# Changing a nanobody against a Haladaptatus ester cyclase

Our target was an ester cyclase from an unclassified Haladaptatus, possibly one domain of it.

Target sequence: MAVPASENERILTRIATEVWSEGKMDVLKEVMADDVGGQLPGVGDLHTREDYERAVEAYRTAFPDFTVDFQELIPADDVVTMRYTVRGTHDGEMMGIAPTGNKAEMQGSTILRFKDGKVVEEWNYGDMSGLLQQLGAM

Starting nanobody, numbered sequentially along the chain: QVQLAESGGGLVQPGGSLRLSCSASGGSNPILVAGWYRQAPGKQRELVASIRIFTRRGTNYADSVKGRFTISRDNVEKRVYLEMNNLKPEDTAVYYCNADDYEGDYWGQGTQVTVSS

In silico complex, binder last:
């Protein structure tokens, strides 16, 4: 057998695909702790799974075609680190910016911590200033 | 669903070289791990080489092929390659491409490699 992807990598991939790209919010109840902590770009601190859900909703409203491209995945015990590029078309309000119709992307990196098959923390740092420049706000 | 297609097999003399190619089509999920397996007559299928798509230096090789075979990928063309050098009669087998996304693993139909004088 090839060296398989870790369970934690599979969970991260499922979140990126089913939640962020497809909007299947119920997946988060399966794979994310109720009291998940951390932070997301443009959103700030996370204290609950509902905070994460609101962030997903906000980004998908602004970018209905939101996608996550993996650049690098680094699994280590109970952590997975990802370098990513997210992409979308600015078709809804984003941080007070009316839709521009521009295609946009944001590069970033995130660290997810897992316990018992669930995400308990995510510390995500993306290039928000680069994104805002693409939307004409900087 | 991902569909895998192998090519590049054939008949070659001992000491020769072949390059196998595997293309992936269909499916929307990222492929996390890809690899080559082989099965000789009367033997179990065995790992030859694997590559983690999103990890630098994420290659792994069977001891019997180290130094002779090289796995590589082309993310633009969605292809995985196996460069086989210094081929030996014991490398004769059907070679299968394998890919793993987060939902499961997939196999090609195989390509025959025969190393004979």
């Amino acid at each position: 057998m090839a060296v398989p992807a870790s369970e934690n990598e599979r969970i991260l991939t499922r979140i990126a695909t089913e939640v962020w790209s497809e909007g299947k919010m119920d997946v988060l109840k399966e794979v994310m702790a109720d009291d998940v902590g951390g932070q997301l770009p443009g959103v700030g601190d996370l204290h609950t799974r509902e905070d994460y859900e609101r962030a997903v909703e906000a980004y998908r409203t602004a970018f209905p075609d939101f996608t996550v491209d993996f650049q690098e995945l680094i699994p280590a015990d109970d952590v997975v680190t990802m370098r990513y590029t997210v992409r979308g078309t600015h078709d809804g309000e984003m941080m007070g910016i009316a839709p521009t119709g521009n295609k946009a992307e944001m590069q970033g990196s995130t660290i997810l911590r897992f316990k018992d098959g669930k995400v308990v923390e995510e510390w995500n740092y993306g290039d928000m200033s680069g994104l805002l420049q693409q939307l004409g706000a900087m | 669903q991902v569909q895998l297609a192998e090519s590049g097999g054939g008949l070659v003399q001992p000491g020769g070289s072949l390059r196998l190619s595997c293309s992936a089509s269909g499916g929307s999920n990222p492929i996390l791990v890809a690899g080559w397996y082989r099965q000789a007559p009367g033997k179990q299928r065995e790992l030859v080489a694997s590559i983690r798509i999103f990890t630098r230096r994420g290659t792994n090789y069977a001891d019997s092929v180290k130094g002779r075979f090289t796995i590589s990928r082309d993310n633009v063309e969605k292809r995985v390659y196996l460069e086989m050098n210094n081929l030996k009669p014991e490398d004769t087998a059907v070679y299968y491409c394998n890919a793993d996304d987060y939902e499961g693993d997939y196999w090609g139909q195989g390509t025959q490699v025969t190393v004979s004088s």

All structures and outcomes here were computed rather than measured, so every verdict on binding is a prediction from a modelled interface.

## 1. D100R

Let's begin in the nanobody's CDR3, where Asp100 formed a salt bridge with Arg10 on a target helix. With D100R, predicted affinity fell sharply, and the starting design remained the parent, our best so far. No reliable binding pose emerged. Reversing the charge probably turned an attraction to Arg10 into a repulsion.

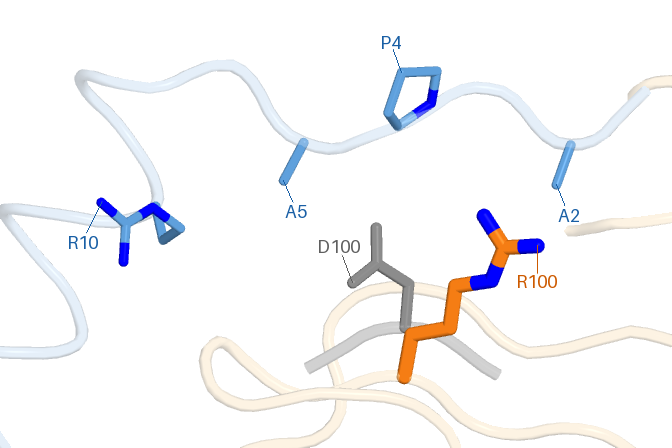
D100R beside target Pro4, Ala5 and Arg10, with the old side chain gray, the new one orange and target residues blue. Dashes in these pictures mark polar contacts in a single prediction; a bond that most other predictions lack is treated as absent in the text.

## 2. S50F+R52I+D101F

In CDR2, Ser50 lay against target Ala2, while Arg52 hydrogen-bonded to the target's Pro4 backbone and paired with Glu9. CDR3's Asp101 hydrogen-bonded through its backbone to target Arg10. The variant was inferior by the score and was dropped. Its placement was uncertain. Hydrophobic side chains may have suited these polar contacts poorly, but no single change could be blamed.

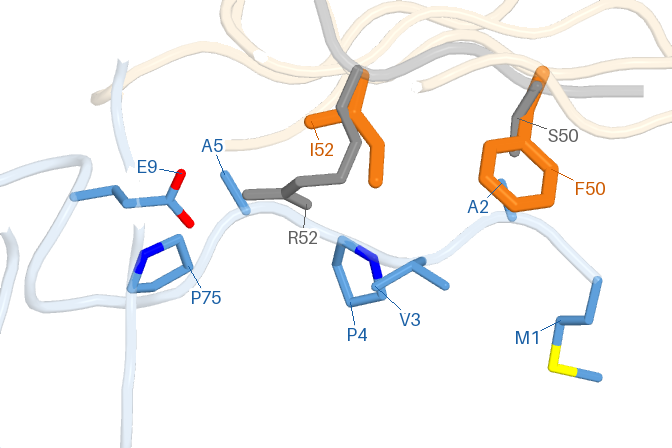
R52I and S50F near target Met1 through Ala5, Glu9 and Pro75.

## 3. R56E

Arg56, in CDR2, sat near the target's Arg83, positive beside positive. Swapping it for glutamate left predicted affinity about level, and the parent stayed. Glu56 only grazed target Glu72, which suggests that the apparent repulsion had cost little.

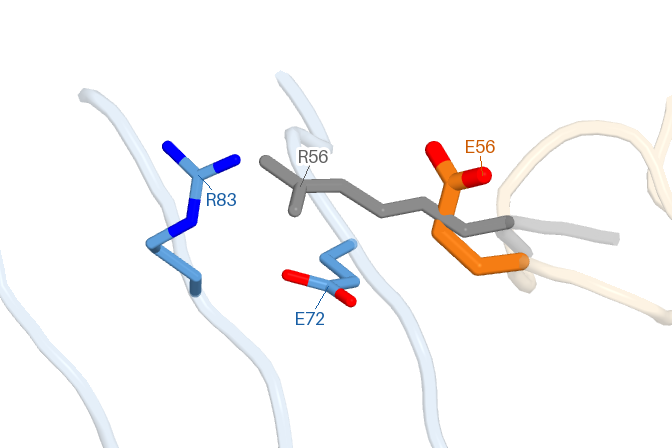
R56E with target Glu72 and Arg83.

## 4. F54L

Now consider CDR2's Phe54, which packed against Phe70, Glu72 and Leu73 on a target strand and shared a backbone hydrogen bond with Leu73. The leucine variant was expected to be a weaker binder, so we kept the parent. The model could not place it with confidence. Leucine is hydrophobic too, but probably could not replace the broad face of a ring.

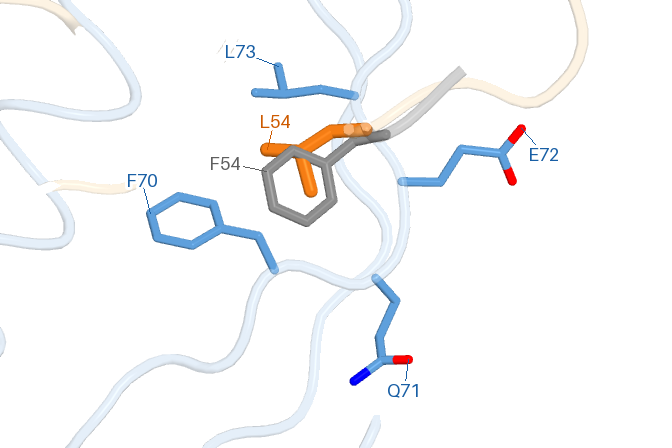
F54L beside target Phe70 through Leu73.

## 5. V33Y+R52Y+G104S

CDR1's Val33 rested on Pro4 and Ala5 in the target's N-terminal loop, and Arg52 reached target Pro4 and Glu9. Gly104, in CDR3, had no lasting contact. The modelled interface deteriorated badly, and the changes were discarded. There was no dependable pose to inspect. The tyrosines may have crowded that loop, though their effects could not be separated from the serine's.

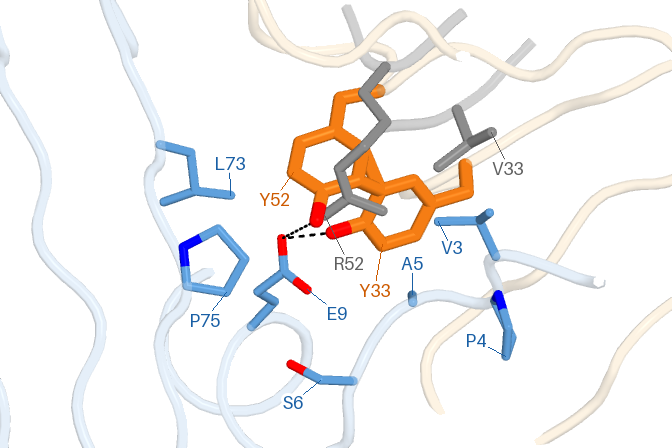
R52Y and V33Y near target Val3 through Ser6, Glu9, Leu73 and Pro75.

## 6. R52H

Here Arg52 was changed alone, from a parent in which it bound the target's Pro4 backbone and formed a salt bridge with Glu9. Predicted affinity rose, and R52H was carried forward. His52 hydrogen-bonded to the backbone of target Val3 instead. So a salt bridge was lost, yet the design gained. Perhaps the compact, polar ring fitted the N-terminal loop better than a long, flexible arginine.

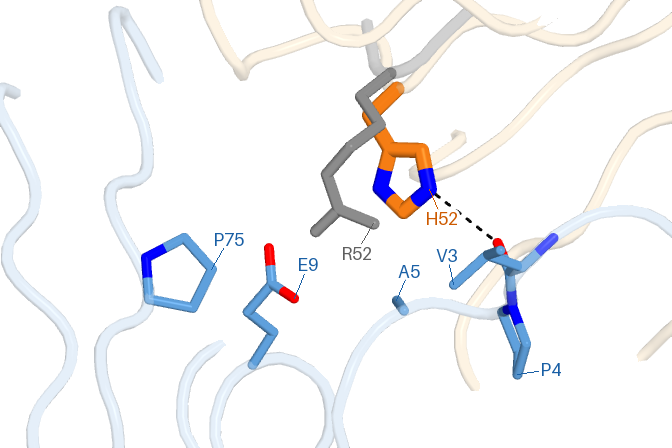
R52H with target Val3, Pro4, Ala5, Glu9 and Pro75.

## 7. F54Y

Back in CDR2, Phe54 lay along target Phe70, Glu72 and Leu73. Tyrosine proved superior by the score and joined the parent. Tyr54 kept that packing and the backbone bond to Leu73, and the nanobody's framework Tyr37 now packed against target Met1. Keeping the ring probably preserved what leucine had not, but the contacts did not show why the added hydroxyl helped.

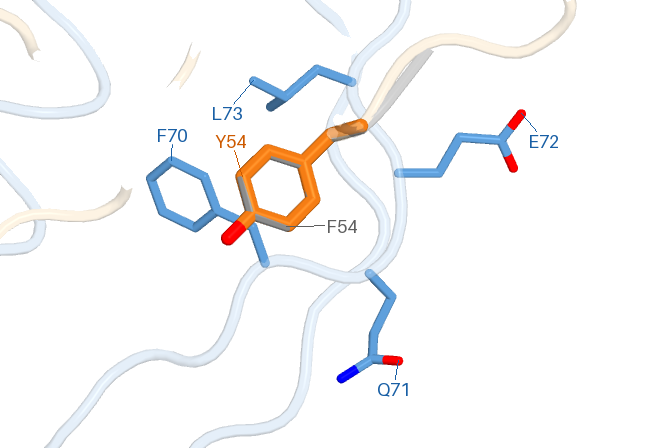
F54Y beside target Phe70 through Leu73.

## 8. D100E

This change lengthened CDR3's Asp100, the salt-bridge partner of target Arg10, by one carbon. The modelled interface improved, giving us a new parent. Glu100 retained the bridge, packed against target Pro4 and Arg10, and hydrogen-bonded to the Ala5 backbone. The extra reach apparently let one acidic side chain engage both the helix and the N-terminal loop.

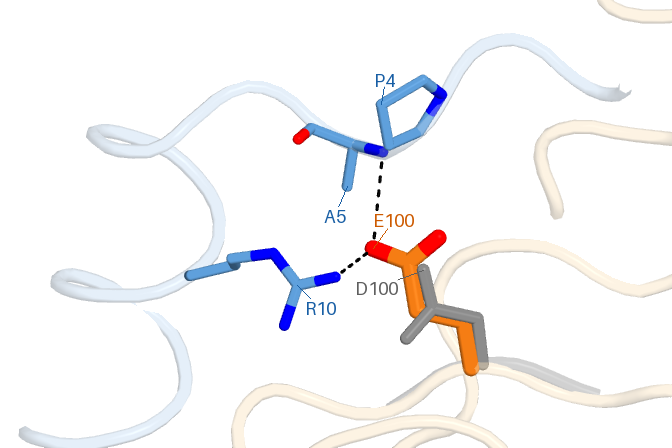
D100E with target Pro4, Ala5 and Arg10.

## 9. L32Y+Y54W+T55N

In this parent, CDR1's Leu32 nestled against target Ala5, Arg10 and Thr13. Tyr54 held the target strand, and its neighbor Thr55 brushed target Glu9 and Leu73. Predicted affinity fell steeply, and none of the changes was kept. The binding pose became uncertain. Larger rings may have overfilled the sites at 32 and 54, although Asn55 could also have contributed.

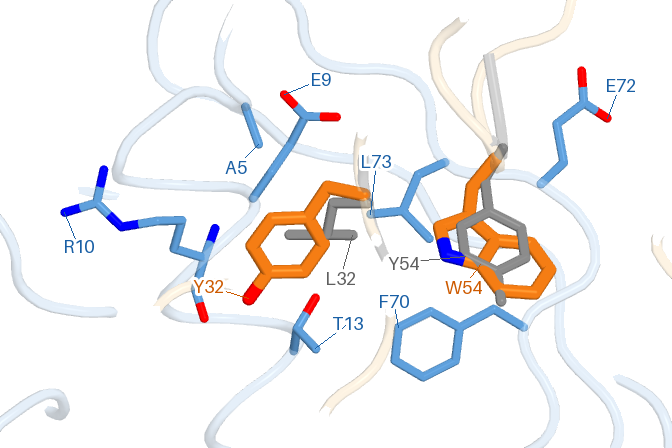
Y54W and L32Y among target Ala5, Glu9, Arg10, Thr13, Phe70, Glu72 and Leu73.

## 10. H52R

What about arginine at 52 alongside Tyr54 and Glu100? The parent's His52 packed against target Val3 and hydrogen-bonded to its backbone. The reversion was inferior by the score, so histidine stayed. Arg52 recovered its bonds to target Pro4 and Glu9, while the nanobody's Tyr102 lost its packing against target Thr13. Again, a close fit at Val3 seemed to be worth more than the salt bridge.

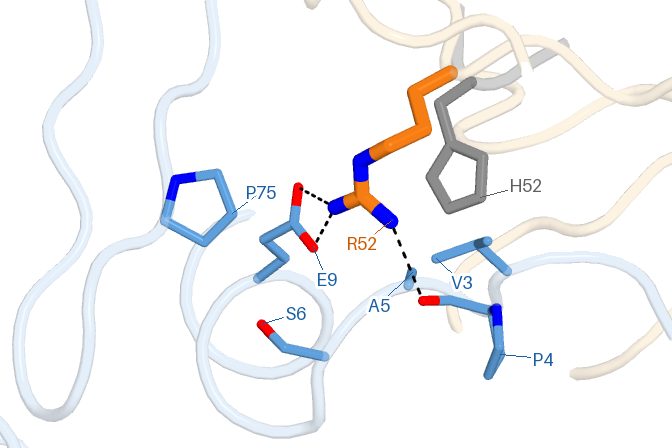
H52R with target Val3 through Ser6, Glu9 and Pro75.

## 11. R56H

By now CDR2's Arg56 made only glancing contact with target Glu72. With histidine there, the modelled interface was essentially unchanged, and the parent was retained. His56 touched Glu72 just as lightly. As with glutamate, charge seemed to matter little at this peripheral position.

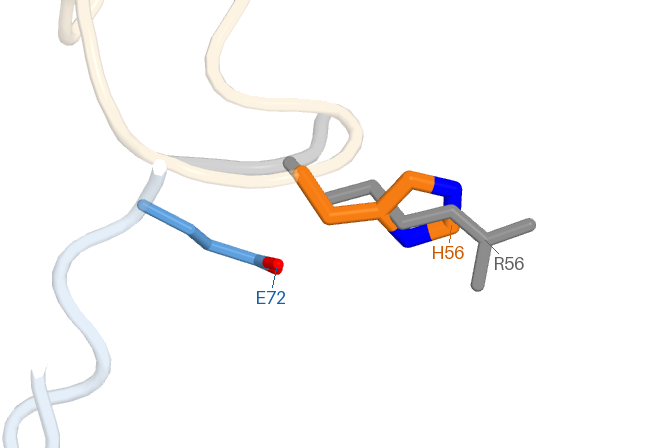
R56H beside target Glu72.

## 12. L32K

Next, lysine replaced CDR1's Leu32, which packed against target Ala5, Arg10 and Thr13. This variant was expected to be a much weaker binder and was set aside. No trustworthy pose was found. The likely trouble was a positive charge placed in a packed site, close to the positive Arg10.

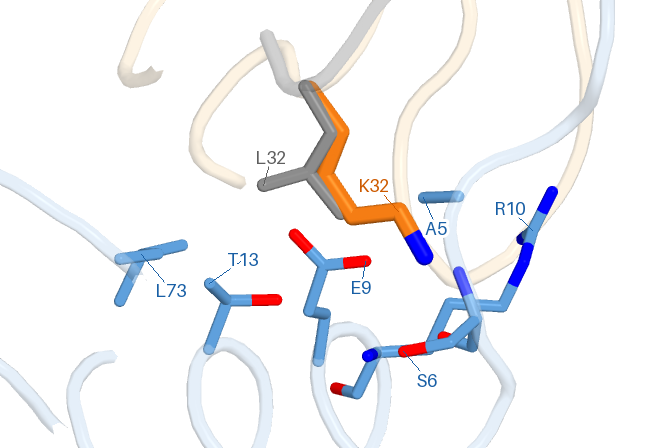
L32K, laid onto the parent's pose, near target Ala5, Glu9, Arg10 and Thr13.

## 13. R56P+R57G+Y102L

In CDR2, Arg56 skimmed target Glu72 and Arg57 had no persistent contact. CDR3's Tyr102 lay along the target helix at Arg10, Thr13, Arg14, Thr17 and Glu18, hydrogen-bonding to Glu18 and, through its own backbone, to Arg10. Predicted affinity rose, and all three changes entered the parent.

Leu102 kept the backbone bond and the packing against Arg10, Thr13 and Arg14. Pro56 lightly touched target Glu72, Leu73 and Ile74, Gly57 made no stable contact, and Thr55 regained a hydrogen bond, present at the start, to the Leu73 backbone. The nanobody's Leu32 and Glu100 stopped packing against Arg10, and its Glu103 no longer sat near the like-charged target Glu18. A reshaped CDR2 or eased repulsion might explain the gain, but the credit belongs to the set.

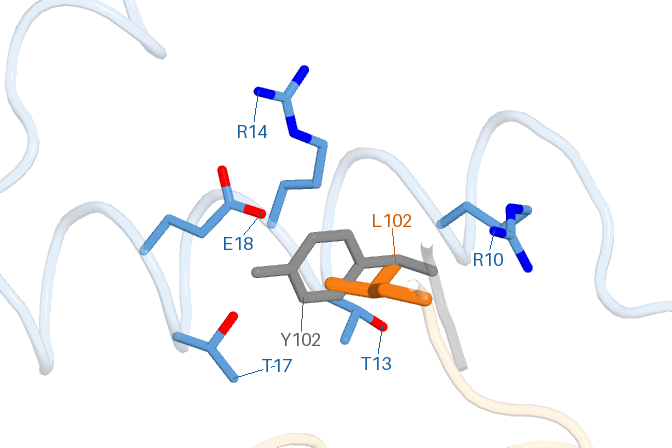
Y102L with target Arg10, Thr13, Arg14, Thr17 and Glu18.

## 14. E100Y

CDR3's Glu100 packed against target Pro4, bonded to the Ala5 backbone and paired with Arg10. With tyrosine in its place, the modelled interface deteriorated greatly, and the parent stood. Tyr100 held no consistent contact with the target. Taken with the arginine result, this suggested that the position needed a negative charge.

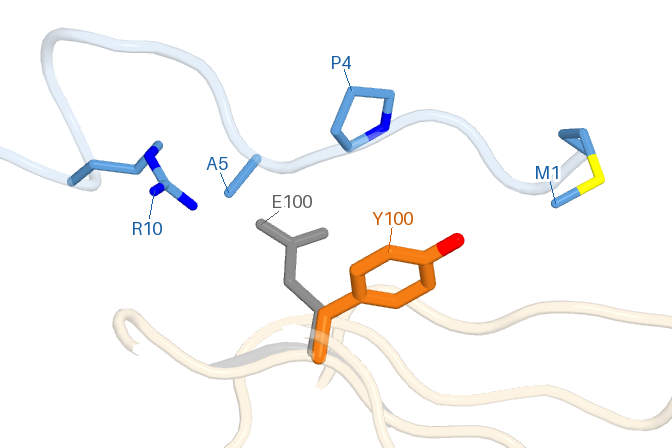
E100Y with target Met1, Pro4, Ala5 and Arg10.

## 15. V33W

Here tryptophan replaced CDR1's Val33, which sat against target Pro4 and Ala5. The variant was far inferior by the score, so valine remained. Trp33 packed against Pro4 and hydrogen-bonded to the target's Val3 backbone, but the nanobody's Glu100 lost its Pro4 packing and its bond to Ala5. The bulky ring probably gained its own bond by disturbing a more valuable neighbor.

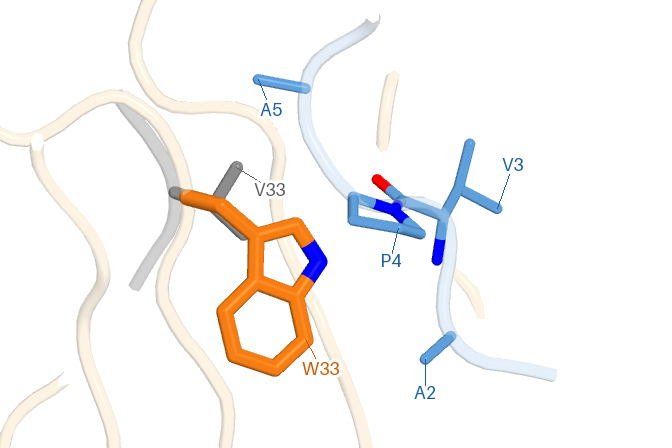
V33W beside target Ala2 through Ala5.

## What this target wants

The best design was the one from trial 13, carrying R52H+F54Y+R56P+R57G+D100E+Y102L. It had a confidently modelled interface and was expected to be a far stronger binder than the start.

Final sequence: QVQLAESGGGLVQPGGSLRLSCSASGGSNPILVAGWYRQAPGKQRELVASIHIYTPGGTNYADSVKGRFTISRDNVEKRVYLEMNNLKPEDTAVYYCNAEDLEGDYWGQGTQVTVSS

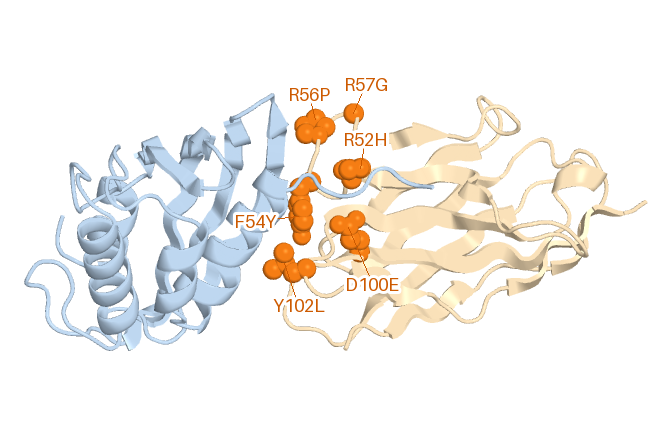
The whole final complex, with the target pale blue, the nanobody pale orange and side chains that differ from the start as orange spheres.

So what do the predictions favor? At the target's N-terminal loop, they favor compact nanobody side chains: histidine at 52 to bond with the Val3 backbone, valine at 33 against Pro4 and Ala5, and leucine at 32 against Ala5. Framework Tyr37 and Leu47 covered the loop's tip.

At the target helix, they favor an acid at nanobody position 100, preferably glutamate, which reached both Arg10 and the loop. The backbones of Asp101 and Leu102 also bonded to Arg10, while Leu102 and Pro30 supplied packing, though leucine at 102 was never tested alone.

At the target strand, they favor an aromatic ring at nanobody position 54, with tyrosine the best tried, and Thr55 bonding to the Leu73 backbone. Position 56 tolerated varied side chains.

The predictions argue against positive charge near target Arg10, a bulky ring at nanobody position 33 or 100, and leucine at 54. They also caution against valuing a bond in isolation: Arg52's salt bridge and Trp33's hydrogen bond both came with lower predicted affinity.